# Side-chain swaps in a minibinder for LOB domain-containing protein 9

The target is LOB domain-containing protein 9 from Arabidopsis thaliana. Its site is a largely helical surface with an adjoining loop, mixing hydrophobic and polar side chains.

Target sequence: MDVSRVNVKRAPCALCTTKNKRCPKKCDFAPYFPAERKGEYENAHKLFGTSNIIKMMRFASKDKQRDMLASSILMEGDAWKKDPARGGFGMIQKLKWQIELRKIYLNELKEKIKVEKEKTELRL

Starting binder, 78 residues: MSPRIVFLLYLADAYLKRIRRTSDVDEAIAQFENLKDMAAELRELARNTPDRERVERMADEFERQAKEAVERKIREAQ

A model of the two together, with the target as the first chain:
Amino acid sequence: MDVSRVNVKRAPCALCTTKNKRCPKKCDFAPYFPAERKGEYENAHKLFGTSNIIKMMRFASKDKQRDMLASSILMEGDAWKKDPARGGFGMIQKLKWQIELRKIYLNELKEKIKVEKEKTELRL
Amino acid sequence: MSPRIVFLLYLADAYLKRIRRTSDVDEAIAQFENLKDMAAELRELARNTPDRERVERMADEFERQAKEAVERKIREAQ
């Protein structure tokens, strides 16, 4: 049954915790850097520094922009921890390129199948 | 200025600092290649914006400083 959830105060967000500051109830950063992601945030902090993360987040005024920016910050920190030589940027660009090549090849196969089906139907 | 451009500018700065700090020449070369790719994306993103010339100058400066840092590391390893 879905009545088991109890509302509790959330833990201080990872950004406020890293700054050793109290996290207010309506923290501007809590939606993007929650306590559950403290490990990821620590890696981003090591890469960028928390004051730079704050500056970047202030530049994004729309909720969607803030979400995308926070995700990029956390992803890069994690990828940098795992592979300092490549980081996240280089790997993501390589994978995007590989995905686009696969899409092109798939479309070529779809066109070949369509042509062969048309040939078979005309013989019938 | 778009959030993607701002992010790449801060990331390029972080990579430049790492190039300068690392004692591993192969790591520095790999990080320089990533920084060059960041600079290329910065120029592409800025092409049709009011910030084009400013962003291109910043990208050029990051590449110049990273190249100098890598060259210094290569000399120090000899």

Initially, binder helix 1 lies across target Leu47, Phe48, Met56, Phe59, Leu69 and Trp80. Helix 2 meets the target's Pro84–Arg86 loop and nearby Phe89. Each mutant is built on, and compared with, the best design so far, called the incumbent. All structures and all effects on binding are computed rather than measured.

## The two contact helices

The first mutant changes methionine 1 to phenylalanine, arginine 18 to phenylalanine, asparagine 34 to glutamate and glutamate 41 to threonine. The modelled interaction gets weaker. Binder Phe18 adds contact with target Leu47, but Glu34 trades hydrogen bonds to the target loop for a salt bridge with target Lys94. Binder Asp37 and Met38 also leave target Phe89. Disturbed helix 2 contacts may be the cost, though no single swap can be blamed.

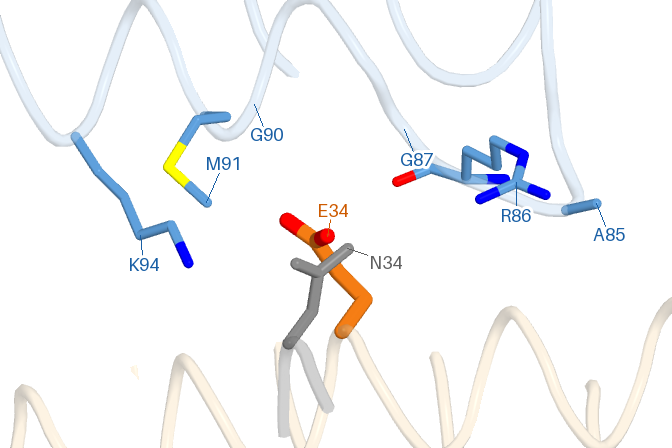
Asparagine 34 to glutamate near target Ala85, Arg86 and Lys94, with the old side chain gray, the new one orange and target residues blue. Throughout, dashed lines are the polar contacts of just the one model drawn; the text goes by what most predictions agree on, which may be fewer bonds.

Valine 6 to proline with tyrosine 15 to histidine leaves predicted binding about the same. In helix 1, Pro6 keeps target Phe59 but loses Met56, while His15 settles against target Trp80. Gains and losses may cancel.

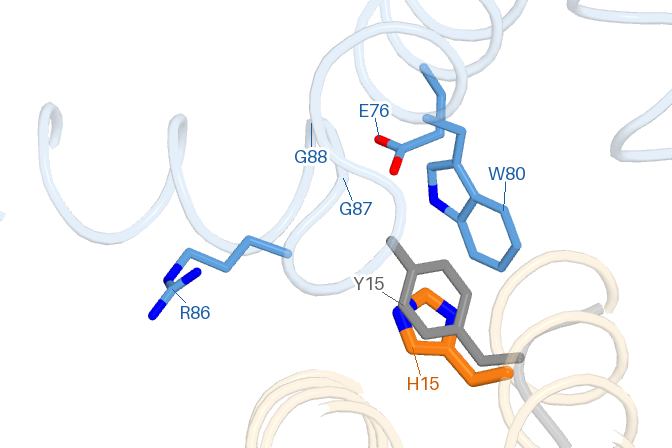
Tyrosine 15 to histidine, near target Glu76, Trp80 and Arg86.

With asparagine 34 to glutamate alone, the binder is about as likely to bind, by the model. A salt bridge to target Arg86 replaces hydrogen bonds to the backbone of Ala85 and Arg86, apparently an even trade.

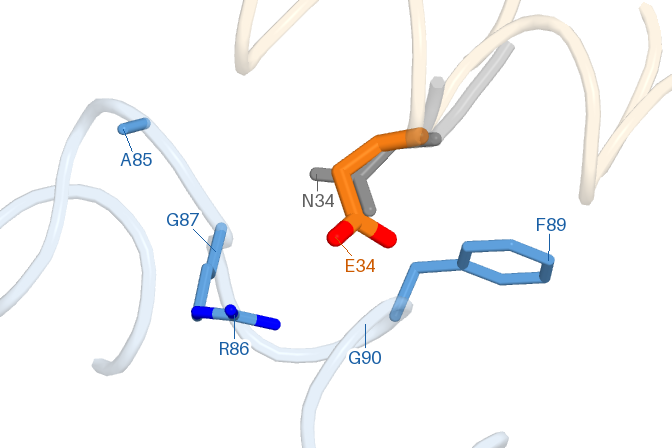
Asparagine 34 to glutamate, beside target Ala85, Arg86 and Phe89.

The next mutant combines proline 3 to valine, tyrosine 10 to phenylalanine, glutamine 31 to arginine and asparagine 34 to threonine. The modelled interaction gets stronger, and this becomes the incumbent. Binder Val3 reaches the hydrophobic target Leu69, and Phe10 stays against target Asn52, Lys55 and Met56 without a hydroxyl. Binder Thr34 keeps a hydrogen bond to the target's Ala85 backbone. Position 31 loses its bond to target Pro84, while binder Tyr15 gains one. Better nonpolar packing is plausible, but the credit belongs to the set.

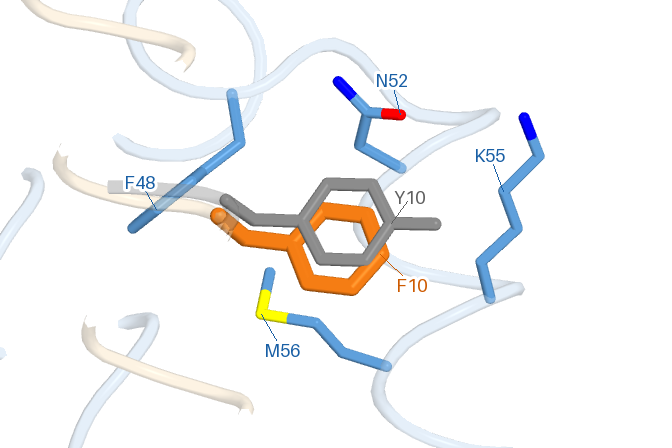
Tyrosine 10 to phenylalanine, among target Phe48, Asn52, Lys55 and Met56.

## Around target Phe89

Aspartate 37 to lysine, methionine 38 to isoleucine, arginine 47 to lysine and glutamate 61 to serine together make binding less likely, by the model. Binder positions 47 and 61 have no stable target contact. In helix 2, Lys37 still touches target Phe89, but Ile38 only grazes it, and binder Leu8 loses it. This suggests looser packing around the ring.

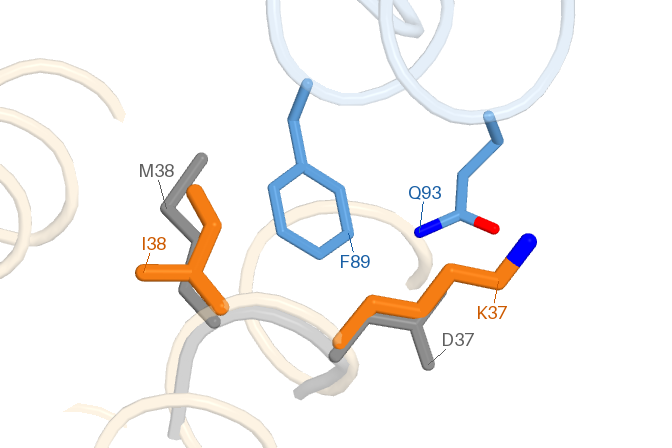
Aspartate 37 to lysine and methionine 38 to isoleucine, near target Phe89 and Gln93.

Another mutant carries tyrosine 15 to isoleucine, aspartate 37 to lysine, methionine 38 to threonine and glutamate 56 to asparagine. Its modelled interaction is weaker. The binder shifts, and its positions 8, 37 and 38 all come off target Phe89. Binder Ile15 retains target Trp80, and Asn56 makes no lasting contact. A short, polar threonine may be a poor substitute for methionine, though its effect is not isolated.

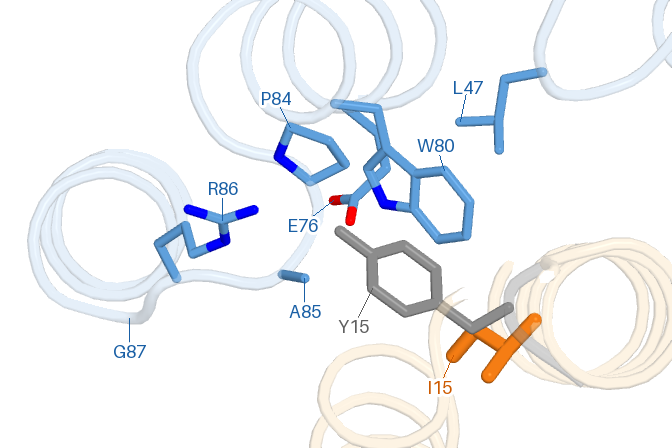
Tyrosine 15 to isoleucine, with target Trp80, Pro84 and Arg86.

Aspartate 37 to lysine by itself leaves the modelled interaction essentially unchanged. The lysine lies against target Phe89 and Gln93, so this position appears to accept either charge.

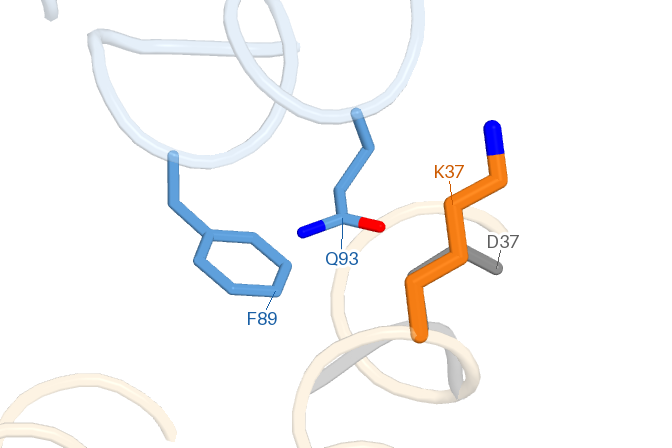
Aspartate 37 to lysine, beside target Phe89 and Gln93.

When aspartate 37 to lysine is paired with methionine 38 to isoleucine, the modelled interaction gets weaker. Since the lysine alone is neutral, this implicates binder Ile38, at least in this pairing. It still touches target Phe89, but its branched shape may fit less well than flexible methionine. Binder Lys37 also ends up near target Arg86, where the positive charges could repel.

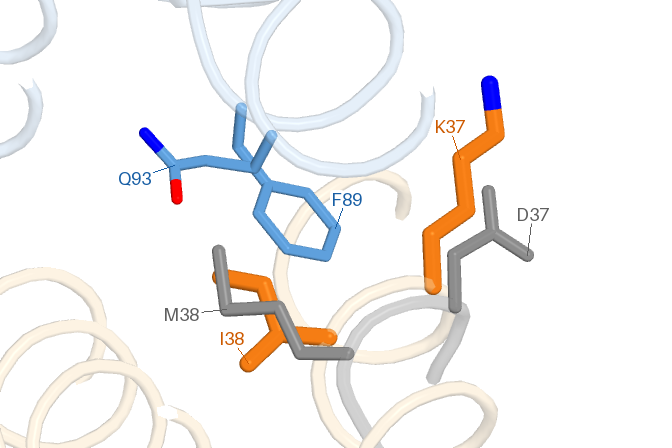
Aspartate 37 to lysine and methionine 38 to isoleucine, with target Phe89 and Gln93.

Glutamate 41 to tryptophan makes the binder less likely to bind, by the model. This helix 2 position keeps target Phe89 and adds Ile92, while binder Tyr15 loses its hydrogen bond to target Pro84. That bond also disappears in the neutral Lys37 mutant, so the contacts do not explain the decline.

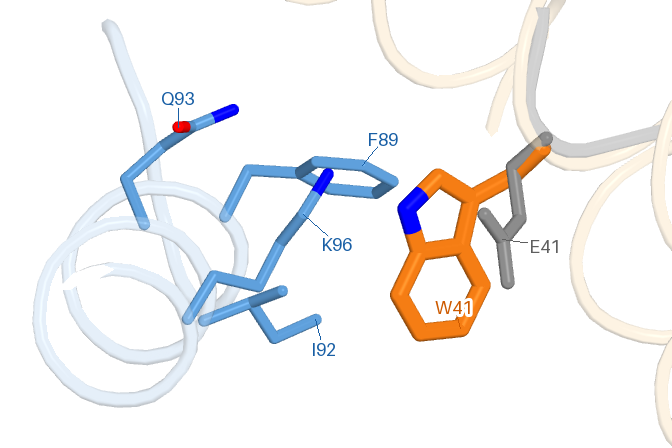
Glutamate 41 to tryptophan, near target Phe89, Ile92, Gln93 and Lys96.

## The helix 1 face and the periphery

After phenylalanine 10 to leucine, the modelled interaction holds steady. Leucine keeps target Asn52 and Met56 while giving up Lys55. A sizeable nonpolar side chain seems sufficient here, even without a ring.

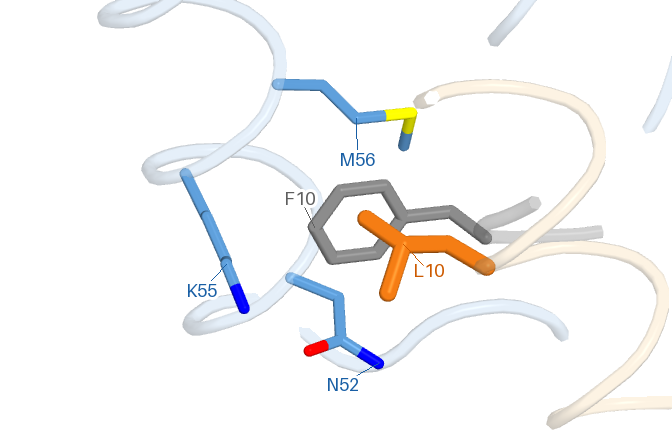
Phenylalanine 10 to leucine, by target Asn52, Lys55 and Met56.

Aspartate 37 to serine makes little difference to predicted binding. The small side chain still touches target Phe89, further evidence that this position needs no negative charge.

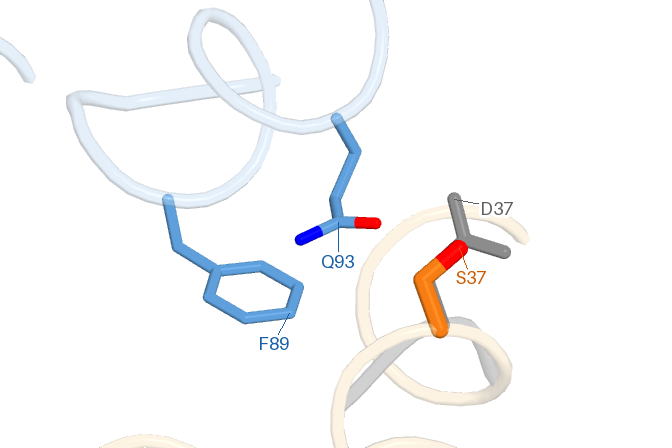
Aspartate 37 to serine, next to target Phe89 and Gln93.

With glutamate 71 to alanine, binding is about as likely as before, by the model. This helix 3 position has no persistent target contact with either side chain.

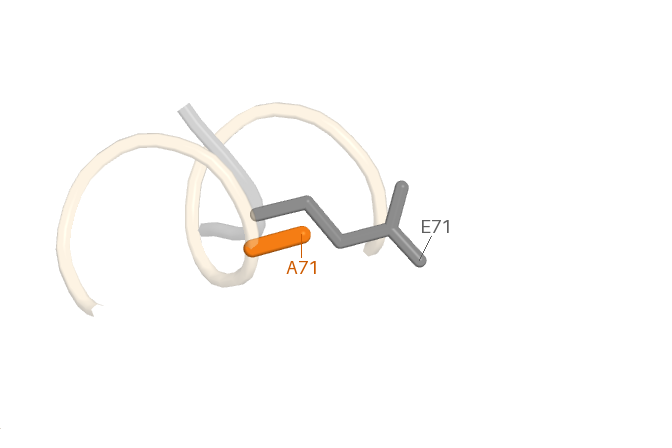
Glutamate 71 to alanine, with no target residue near enough to show.

Phenylalanine 10 to alanine, tyrosine 15 to isoleucine, methionine 38 to isoleucine and alanine 77 to serine come as a group. The modelled interaction gets much weaker. The binder moves on the target: Ala10 loses target Asn52 and Lys55, and Ile38 meets target Met91 instead of Phe89. Binder Ser77 stays out of contact. Trimming helix 1 while reshaping helix 2 may undermine both patches at once.

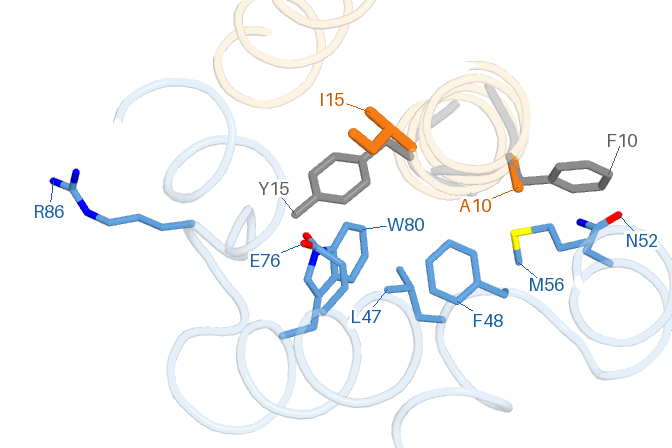
Tyrosine 15 to isoleucine and phenylalanine 10 to alanine, with target Phe48, Asn52, Met56 and Trp80.

Valine 3 to serine leaves the modelled interaction about level. Serine only brushes target Ala60, Gln65 and Leu69, so valine's packing at the start of helix 1 appears dispensable.

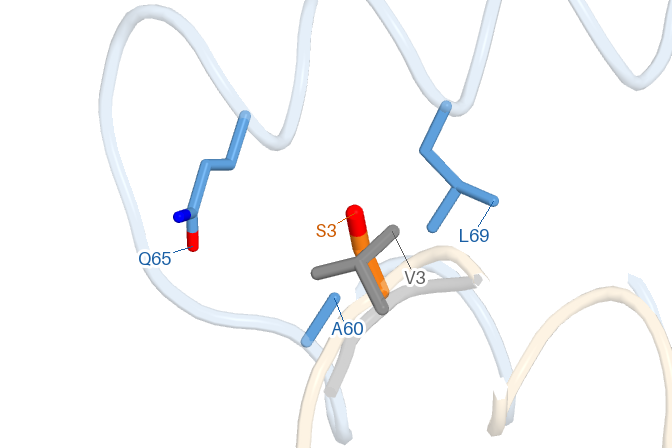
Valine 3 to serine, near target Ala60, Gln65 and Leu69.

The next mutant changes tyrosine 15 to glutamine, lysine 17 to alanine, aspartate 37 to phenylalanine and methionine 38 to phenylalanine. By the model, it is far less likely to bind. Binder Gln15 keeps target Trp80 without tyrosine's hydrogen bonds to the loop, and Ala17 loses a marginal contact with target Asn52. The binder is displaced, and neither new ring rests on target Phe89. The pair may be too bulky there, although the four swaps are not separated.

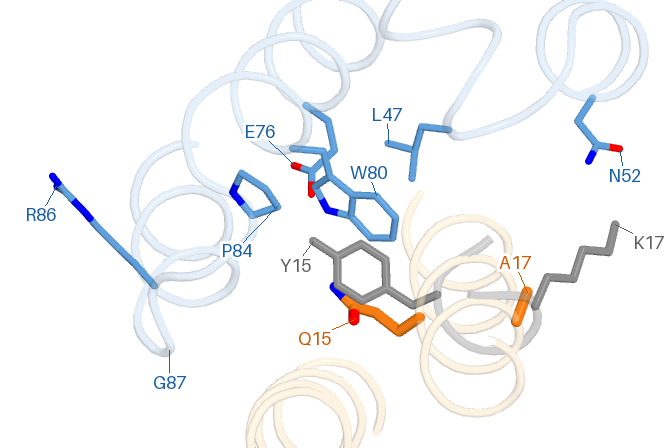
Tyrosine 15 to glutamine and lysine 17 to alanine, with target Asn52, Trp80, Pro84 and Arg86.

Valine 3 to proline plus methionine 38 to isoleucine gives a much weaker modelled interaction. Binder Pro3 exchanges target Leu69 for Ala60, while Ile38 stays on target Phe89. Along helix 1, Ala14 loses target Leu47 and Tyr15 loses target Trp80. Rigid proline may compound a poor fit at position 38, but the contacts only partly explain so large a drop.

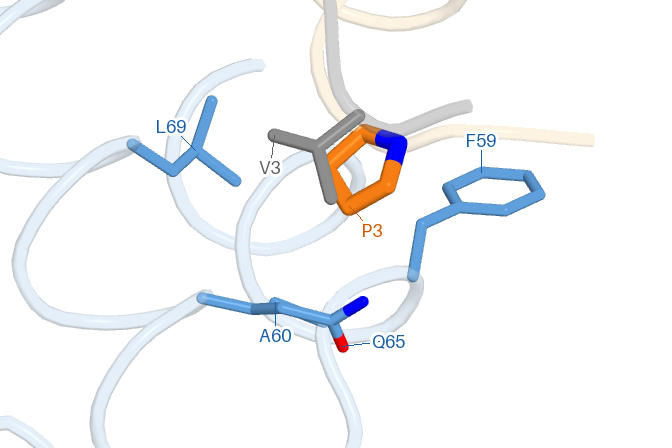
Valine 3 to proline, among target Phe59, Ala60, Gln65 and Leu69.

## Target Trp80 and the adjoining loop

Tyrosine 15 to isoleucine plus aspartate 37 to lysine gives a stronger modelled interaction, and both swaps enter the incumbent. Binder Ile15 rests on target Trp80, giving up hydrogen bonds to the Pro84 and Arg86 backbone. Binder Phe10 gains target Phe48, and binder Leu11 and Arg18 gain target Leu47. Since Lys37 alone is neutral, the gain points to Ile15, whose compact nonpolar shape may let helix 1 seat better. Both earlier mutants containing Ile15 also replace binder Met38, which may mask the benefit.

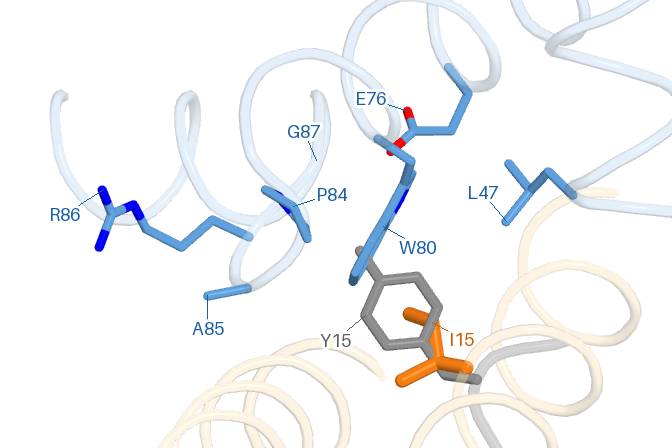
Tyrosine 15 to isoleucine, near target Leu47, Trp80, Pro84 and Arg86.

Glutamate 27 to leucine makes binding slightly more likely, by the model, and is kept. In the incumbent, this helix 2 glutamate has no stable target contact, whereas leucine lies against target Pro84 and Ala85. Covering these small nonpolar residues probably helps, even though binder Leu8 loses target Phe89.

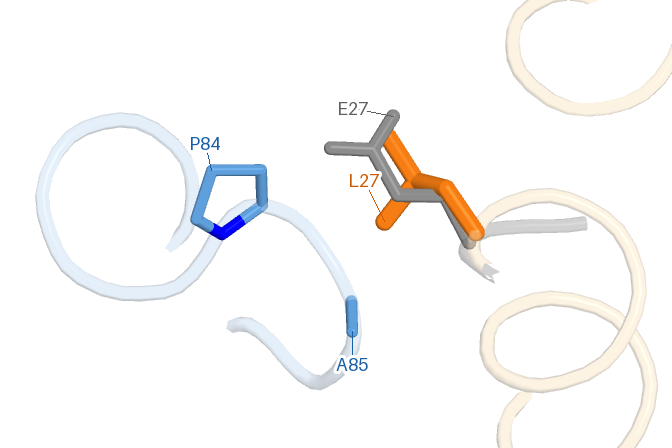
Glutamate 27 to leucine, beside target Pro84 and Ala85.

## The whole interface

The best design carries Val3, Phe10, Ile15, Leu27, Arg31, Thr34 and Lys37. Its modelled interaction is far stronger than that of the starting binder, and its interface is predicted with confidence.

Final sequence: MSVRIVFLLFLADAILKRIRRTSDVDLAIARFETLKKMAAELRELARNTPDRERVERMADEFERQAKEAVERKIREAQ

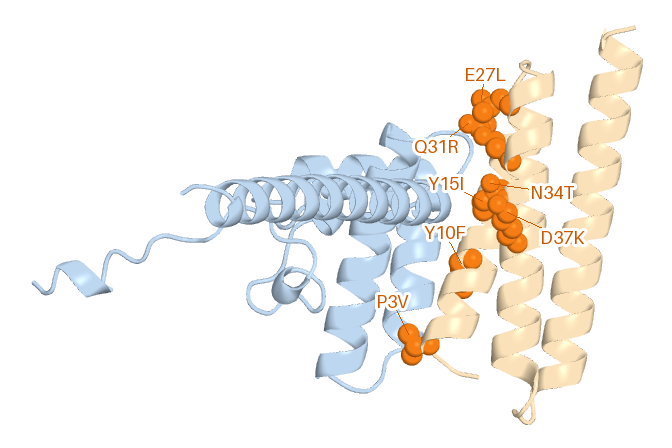
The final complex, with the target pale blue, the binder pale orange and side chains that differ from the start as orange spheres.

The predictions favor a hydrophobic face on binder helix 1. Its Phe7 and Leu11 cover the region around target Phe48 and Glu76, though neither is tested by a swap. Binder Val6 meets target Phe59, and Ala14 and Arg18 meet target Leu47. Binder position 10 suits phenylalanine or leucine against target Met56, and position 15 suits isoleucine against target Trp80.

On helix 2, the predictions favor methionine at position 38 against target Phe89 and, modestly, leucine at 27 against the target loop. Binder Arg31 and Thr34 supply hydrogen bonds to that loop's backbone in the final model. Binder position 37 accepts aspartate, lysine or serine, and position 3 accepts valine or serine.

The predictions argue against replacing binder Met38, since every mutant that does so fares worse, though always alongside other swaps. They also disfavor tryptophan at binder position 41. Evidence from combined swaps suggests caution with proline at 3, alanine at 10 and paired aromatic rings at 37 and 38.